The starting design is a 73-residue minibinder that lays a sheet of strands and one helix against its target, an archaeal PHP domain-containing protein.

Target sequence: MRARGLGAEIIVVHGETIVEPVIPGTNHVAVSCPEVDILAHPGLITVDDAELARENGVTLELSARKGHCLGNGHVAGVAREVGVPVVIDTDTHAPGDLLDYDMARRVGLGAGLDESEVEEALVKNPRKLLKGNGII

Starting binder: MTVIIVITKTGNNFEILIFYFDDDGEVFQPARIYLENATDEEAMKKVEEHIKEIRKREGDRVKEVKIFAAEIN

The two are predicted to dock like this:
């Protein structure tokens, strides 16, 4: 059962990135937890962990952030194979890093998504997250 | 459009998600901000900085900013 933090929280766990040290097994623990909404920048996520994400309602992030984006093609490919939703955003440090739609679309296409998958990642899946937690 | 900002605090860390929500129900997520070992004041300053940039880029299309905040343990 999801914790009754009843409102507006969206729970993000930071995944096993390609470019930064993260404790091995972090992806697996995160996707085993149905309370987690997004597994951020999950690097070289395994097919088995992506399947758990799908089963538990965990969305995977494709990151526009330099460095983390190196894993996007793998994440997109595994996500397509398994049918787990993705979102595209940037892990911003400064307001200048805000994505516009065209840049976010290019990030998705560059990761190997087709136009329909990009629309899901940019529009449908974020909407689902907001509806799922009662924000909209 | 409405700018929706979702702030989730765990310990001294903040996950801040920014969404654009238009009148047709379309959503877009331009950013996620992670702050490690930050105060509430620092987190809100980051939010304000991003709101300012969004208003600069989007102008009159920003009709409303809604901020949702929660702390989890």
């Amino acid at each position: 059962m999801r914790a009754r933090g009843l409102g507006a929280e969206i729970i993000v766990v930071h995944g096993e990135t390609i470019v930064e040290p993260v404790i091995p097994g972090t992806n697996h623990v995160a996707v085993s937890c149905p309370e987690v909404d997004i597994l951020a920048h999950p690097g070289l996520i395994t097919v088995d962990d992506a399947e758990l994400a799908r089963e538990n309602g965990v969305t995977l992030e494709l990151s526009a952030r330099k460095g983390h984006c190196l894993g996007n093609g793998h994440v997109a490919g595994v996500a397509r194979e398994v049918g787990v939703p993705v979102v595209i955003d940037t892990d911003t440090h400064a307001p200048g890093d805000l994505l516009d739609y065209d840049m976010a679309r290019r990030v998705g296409l560059g990761a190997g998504l087709d136009e329909s998958e990009v629309e899901e990642a940019l529009v449908k899946n974020p909407r689902k997250l907001l509806k799922g937690n009662g924000i909209i | 459009m409405t700018v929706i900002i979702v702030i989730t605090k765990t310990g001294n860390n903040f996950e801040i998600l920014i969404f654009y929500f238009d009148d047709d129900g379309e959503v877009f997520q331009p950013a996620r901000i992670y702050l490690e070992n930050a105060t509430d004041e620092e987190a809100m300053k980051k939010v304000e900085e991003h709101i300012k940039e969004i208003r600069k880029r989007e102008g009159d299309r920003v009709k409303e900013v809604k901020i949702f905040a929660a702390e989890i343990n």

All structures and effects on binding described here come from computational prediction, not laboratory measurement.

The binder's first two strands cover target I10, V12 and I135, while its third reaches target Y101 and P126. Binder R32, on the fourth strand, pairs with the target's acidic E61 and D91, and the helix rests against target P95 and L98. Each round makes one or two swaps in the best design so far, the current lead.

## Round 1: position 29

The swap is Q to F at position 29, a loop residue that hydrogen-bonds to target D89 and touches P126. This is likely beneficial for binding, and the variant becomes the current lead. F29 gives up the hydrogen bond but lies against target V87 as well as D89 and P126, suggesting that nonpolar coverage is worth more here.

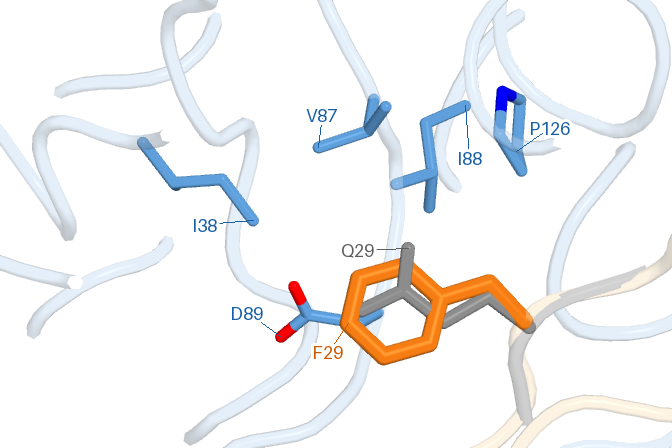
Q to F at position 29, with the old side chain gray, the new one orange, and target residues including V87, D89 and P126 blue. Only one of the repeated predictions is pictured each time, with dashes for its possible hydrogen bonds; only those that persist from model to model count as bonds in the text.

## Round 2: positions 32 and 57

R to Y at position 32 comes with R to H at position 57. R32 bonds with target H14, E61 and D91; R57, on the helix, hydrogen-bonds to the backbone of target G96 and L98. Grafting both onto the current lead greatly loosens its predicted grip, so they are dropped. No reliable bound arrangement emerges. Losing either arginine's reach and charge could be responsible.

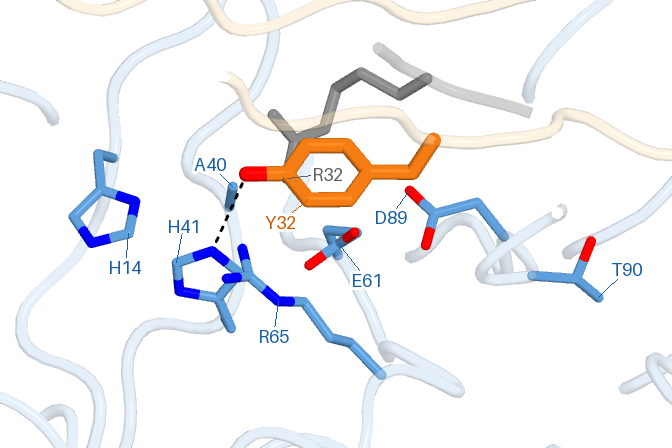
R to Y at position 32, near target H14, E61 and D89.

## Round 3: positions 19 and 49

F to L at position 19 accompanies E to P at position 49. F19, on the second strand, contacts target I10, P126 and L130, while the helix's E49 only grazes target P95. The predicted effect on binding is positive, and both swaps are carried forward. L19 retains only target L130, and P49 still just brushes target P95. Elsewhere, binder R32 gains a salt bridge to target D89, and binder A31 and H50 meet target T92. The binder may settle better overall, though neither swap can be credited alone.

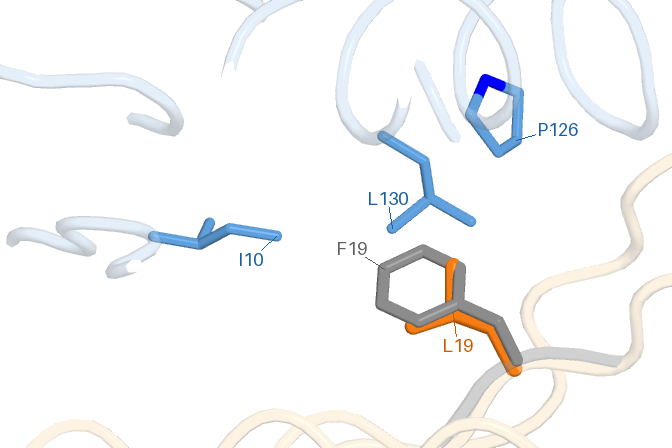
F to L at position 19, beside target I10, P126 and L130.

## Round 4: position 70

A to S at position 70 changes a fifth-strand residue resting on target G7 and E9. The swap is likely neutral for binding and is not kept. S70 still touches target E9 and hydrogen-bonds to the backbone of G5, a bond that perhaps only replaces one with water.

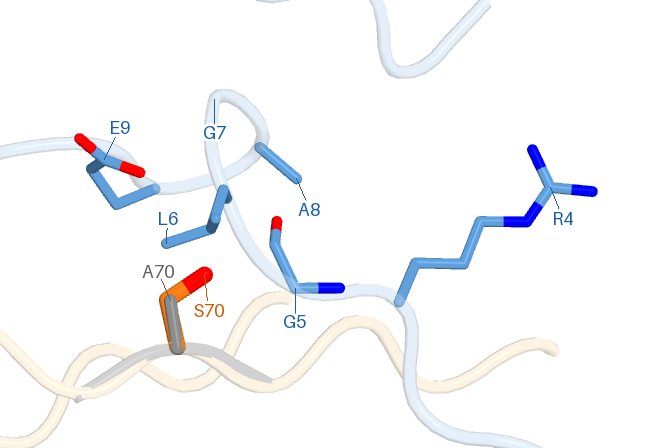
A to S at position 70, near target G5, G7 and E9.

## Round 5: positions 29 and 72

F to N at position 29 is paired with I to A at position 72. F29 covers target V87, D89 and P126; I72, on the fifth strand, covers target E9 and I11. The pair loosens the modelled grip, and the current lead stands. Both smaller side chains hardly reach the target, so lost packing at either site is a plausible cause.

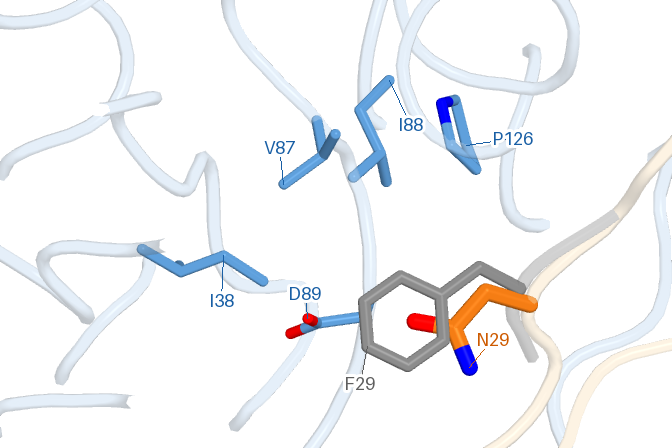
F to N at position 29, facing target V87, D89 and P126.

## Round 6: positions 17 and 18

The second strand receives L to G at position 17 and I to Y at position 18. L17 sits against target I10, and I18 skims target L98. The computed effect on binding is strongly negative, and neither swap stays. The binder cannot be placed with confidence. Glycine removes a nonpolar contact and tends to destabilize strands, while the larger tyrosine may crowd its neighbours.

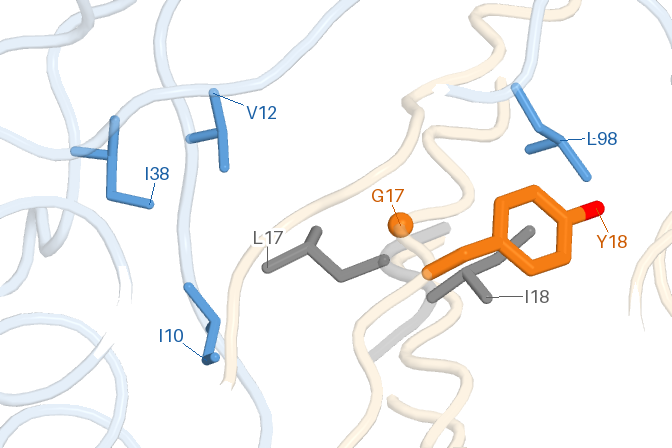
L to G at position 17 and I to Y at position 18, with target I10, V12 and L98.

## Round 7: positions 8 and 28

This round combines T to F at position 8 with F to Y at position 28. T8, on the first strand, touches target E9 and hydrogen-bonds to the I10 backbone. F28, on the third, nestles among target L99, D100, Y101 and A104. The pair is likely very detrimental to binding and is discarded. The modelled complex is too uncertain to read, but a bulky ring replacing threonine or a hydroxyl entering a snug site could each be costly.

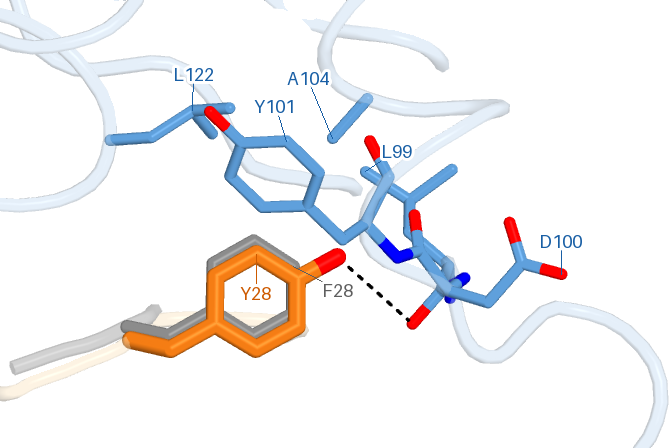
F to Y at position 28, among target L99, Y101 and A104.

## Round 8: positions 8 and 15

T to I at position 8 comes with E to P at position 15. T8 bonds to the backbone of target I10, while E15, on the second strand, touches target V12 and hydrogen-bonds to H14. Together they sharply weaken the predicted grip and are not retained. No dependable placement results. Neither new side chain can make the old hydrogen bond, and proline may also disrupt the sheet.

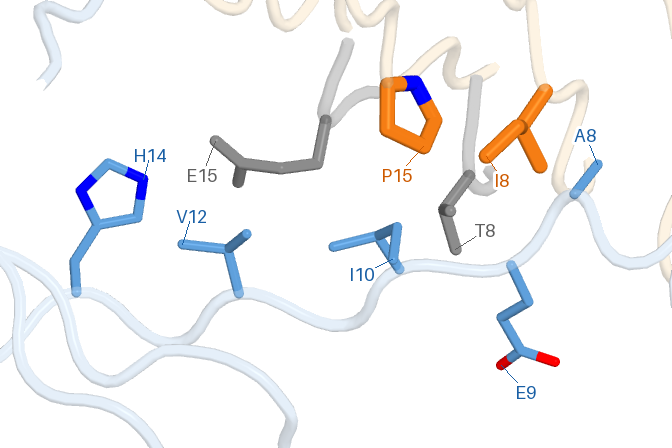
T to I at position 8 and E to P at position 15, along target I10, V12 and H14.

## Round 9: position 32

R to G at position 32 is tried alone. R32 now forms salt bridges with target E61, D89 and D91, a hydrogen bond with H14, and backbone bonds with T90 and T92. The expected effect on binding is strongly negative, so arginine stays. With glycine, the binder finds no convincing seat. This single swap points to R32 as an anchor, probably because its positive charge complements the acidic cluster.

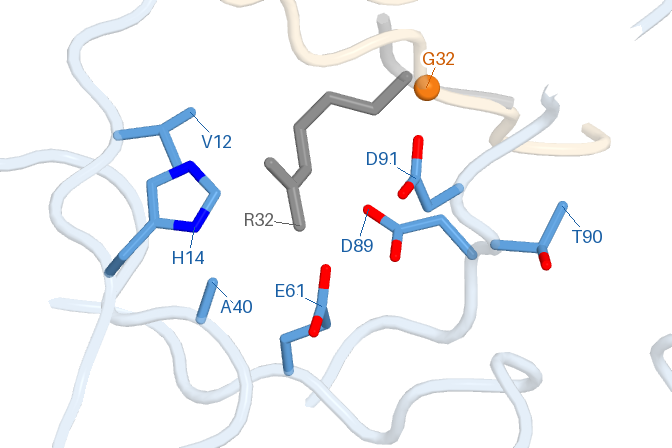
R to G at position 32, amid target H14, E61, D89 and D91.

## Round 10: position 26

E to D at position 26 shortens a third-strand residue that touches target V123 and lies near the like-charged E119. Relative to the current lead, this is likely neutral for binding, and it is not adopted. D26 keeps target V123 and adds a salt bridge to K124, possibly too exposed to water to contribute much.

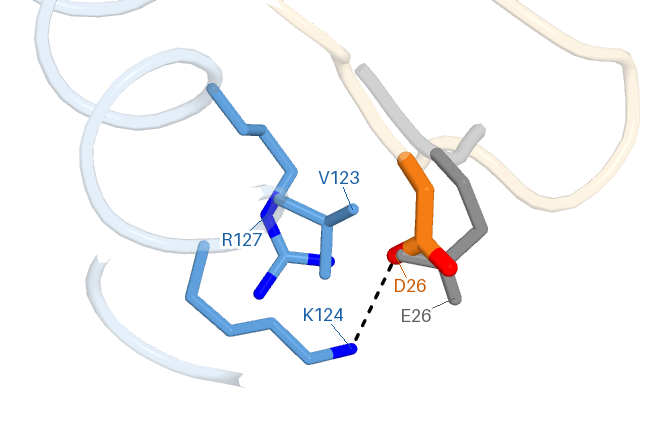
E to D at position 26, beside target V123, K124 and R127.

## Round 11: position 17

L to H at position 17 replaces the leucine lying against target I10. The swap greatly loosens the computed grip and is dropped. H17 still touches target I10, but binder I4 loses target I135 and binder F29 loses target V87. A polar ring probably suits this greasy patch poorly, a reading that, like round 6, favors a substantial nonpolar side chain.

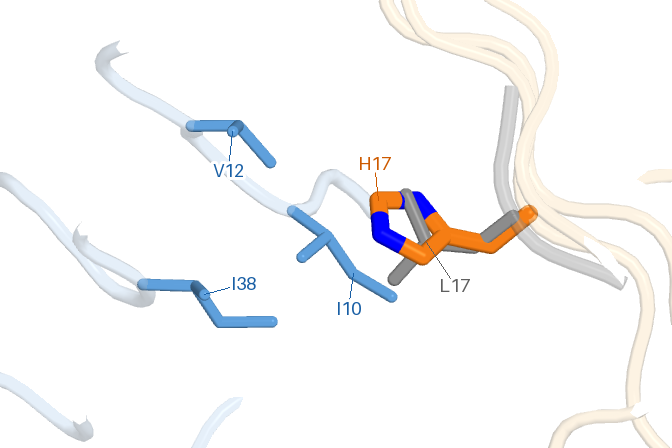
L to H at position 17, against target I10, V12 and I38.

## Round 12: position 27

V to L at position 27 enlarges a third-strand residue contacting target P126, R127 and L130. The predicted effect on binding is strongly negative, and valine remains. L27 meets the same residues, while binder I4 loses target I135 and binder T8 gains packing against target I10. These small shifts do not explain so large a drop.

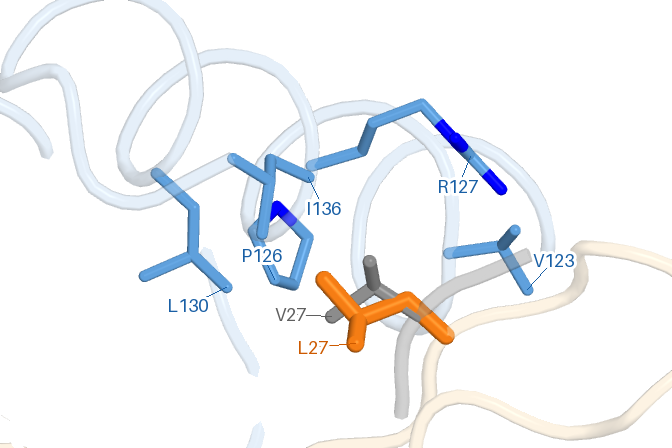
V to L at position 27, next to target P126, R127 and L130.

## Round 13: positions 19 and 50

L to F at position 19 is joined by H to F at position 50. L19 touches target L130; H50, on the helix, hydrogen-bonds to target T92 and contacts A94, P95 and L98. The pair is likely beneficial for binding and becomes part of the current lead. F19 regains target I10 and P126. F50 loses the hydrogen bond but keeps histidine's packing partners and adds target H93. Broader nonpolar contact probably helps, though the two contributions cannot be separated.

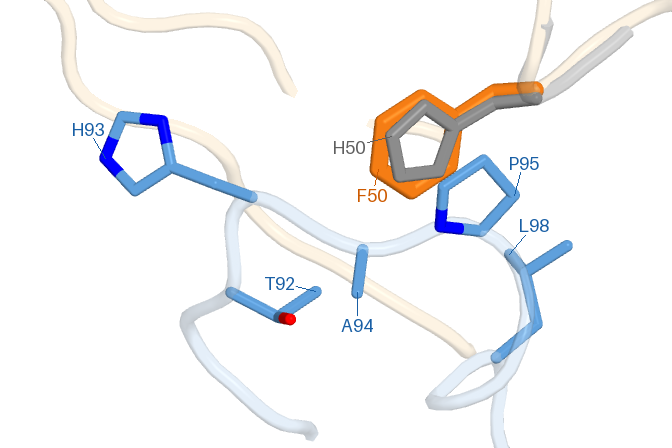
H to F at position 50, over target T92, H93, A94, P95 and L98.

## Round 14: positions 27 and 29

The swaps are V to G at position 27 and F to K at position 29. V27 rests on target P126, R127 and L130, and F29 on target V87, D89 and P126. Grafting them onto the current lead loosens its predicted grip, so neither is kept. G27 makes only glancing contact. K29 forms a salt bridge with target D89, but binder R32 loses its own. Lost packing and competition for that acid may both matter.

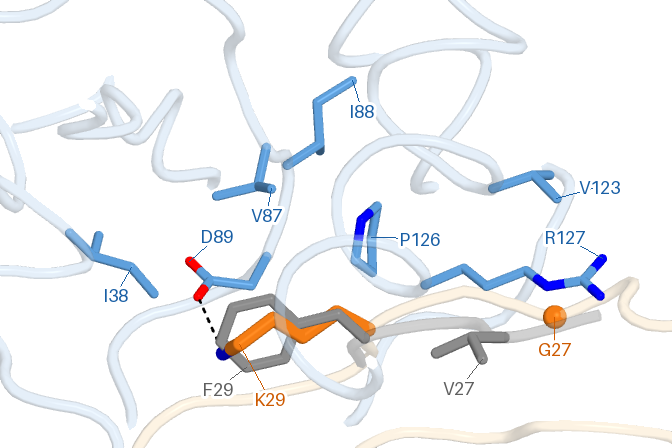
V to G at position 27 and F to K at position 29, near target V87, D89 and P126.

## Round 15: position 6

V to I at position 6 adds a carbon to a first-strand residue touching target E9, I10 and I135. The modelled effect on binding is neutral, and the current lead is unchanged. I6 has the same partners, suggesting room for the extra carbon but little to gain from it.

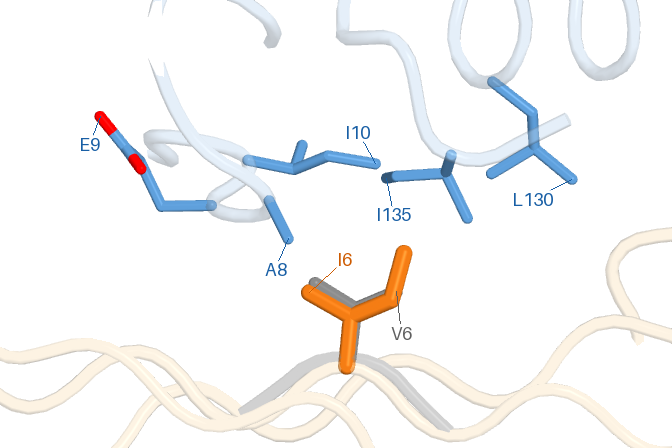
V to I at position 6, beside target E9, I10 and I135.

## Round 16: positions 21 and 53

F to Y at position 21 accompanies E to K at position 53. F21, on the second strand, meets target I136; E53, on the helix, meets target P95 and L98. The pair is likely neutral for binding and is not carried forward. Both new residues preserve those contacts, perhaps because the ring at 21 and the carbon stem at 53 do the packing.

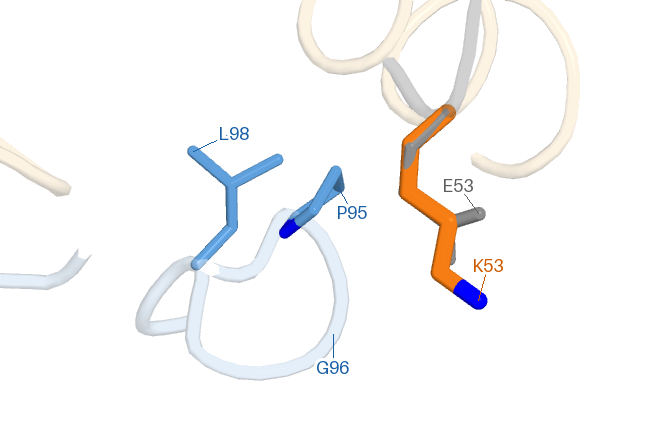
E to K at position 53, near target P95, G96 and L98.

## Round 17: threonine at position 46

K to T at position 46 changes a helix residue that hydrogen-bonds to target H93. The swap leaves the predicted grip about the same, and lysine stays. T46 makes no consistent target contact, while binder I33 picks up target H93. The lysine's bond appears dispensable.

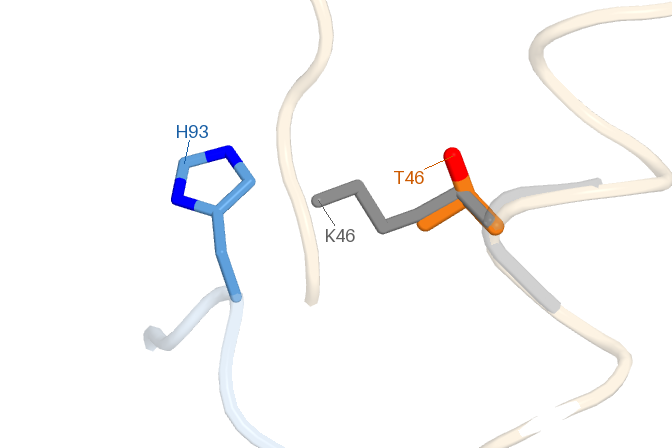
K to T at position 46, with target H93.

## Round 18: tyrosine at position 46

K to Y at position 46 replaces the same lysine, bonded to target H93. The expected effect on binding is neutral, and the swap is not adopted. Y46 leans against target H93, while binder P49 loses contact with target P95. With lysine, threonine and tyrosine faring alike, this position probably contributes little.

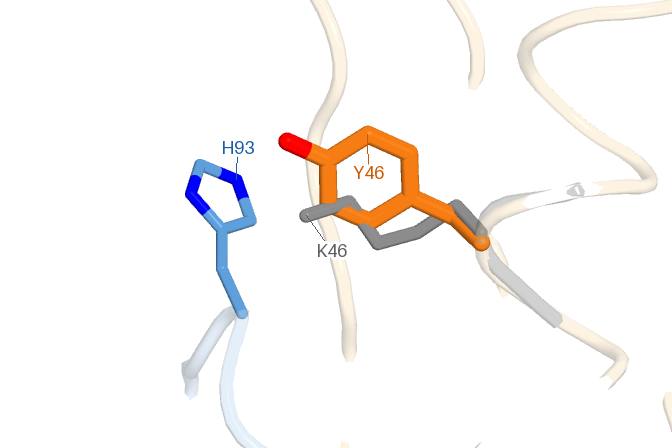
K to Y at position 46, with target H93.

## The final design and what the target favors

The best design comes from round 13 and is predicted to bind far better than the start. It carries Q to F at position 29, E to P at position 49 and H to F at position 50, with position 19 back at its original phenylalanine.

Final binder: MTVIIVITKTGNNFEILIFYFDDDGEVFFPARIYLENATDEEAMKKVEPFIKEIRKREGDRVKEVKIFAAEIN

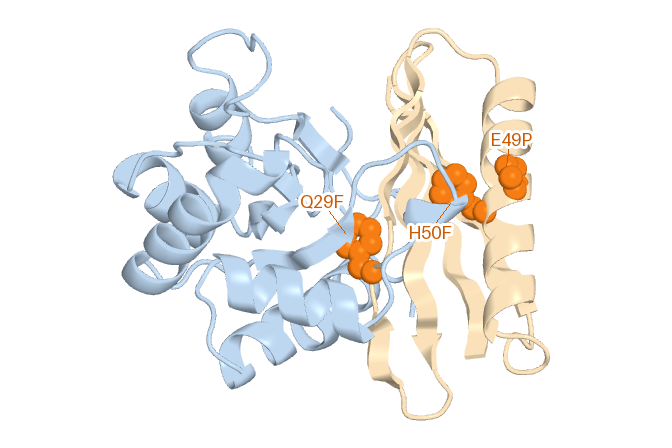
The final complex, with the target pale blue, the binder pale orange and side chains that differ from the start as orange spheres.

The predictions favor a charged anchor surrounded by nonpolar packing. The anchor is arginine at binder position 32, facing target E61, D89 and D91. Single swaps also support phenylalanine at 29 against target V87 and P126, leucine at 17 on target I10, and valine at 27, where even leucine fares much worse.

Evidence from paired swaps is less direct. It favors phenylalanine at binder position 50, along target T92 to L98, and keeping binder T8, E15, F28 and R57. Position 19 accepts leucine or phenylalanine in the combinations tried, and the role of binder P49 is unresolved. Binder positions 6, 21, 26, 46, 53 and 70 tolerate the swaps tested.

The predictions argue against removing the anchor, putting polar side chains at 17 or 29, or cutting interface strand residues down to glycine. An added hydrogen bond or salt bridge at the edge of the interface should not, by itself, be expected to strengthen binding.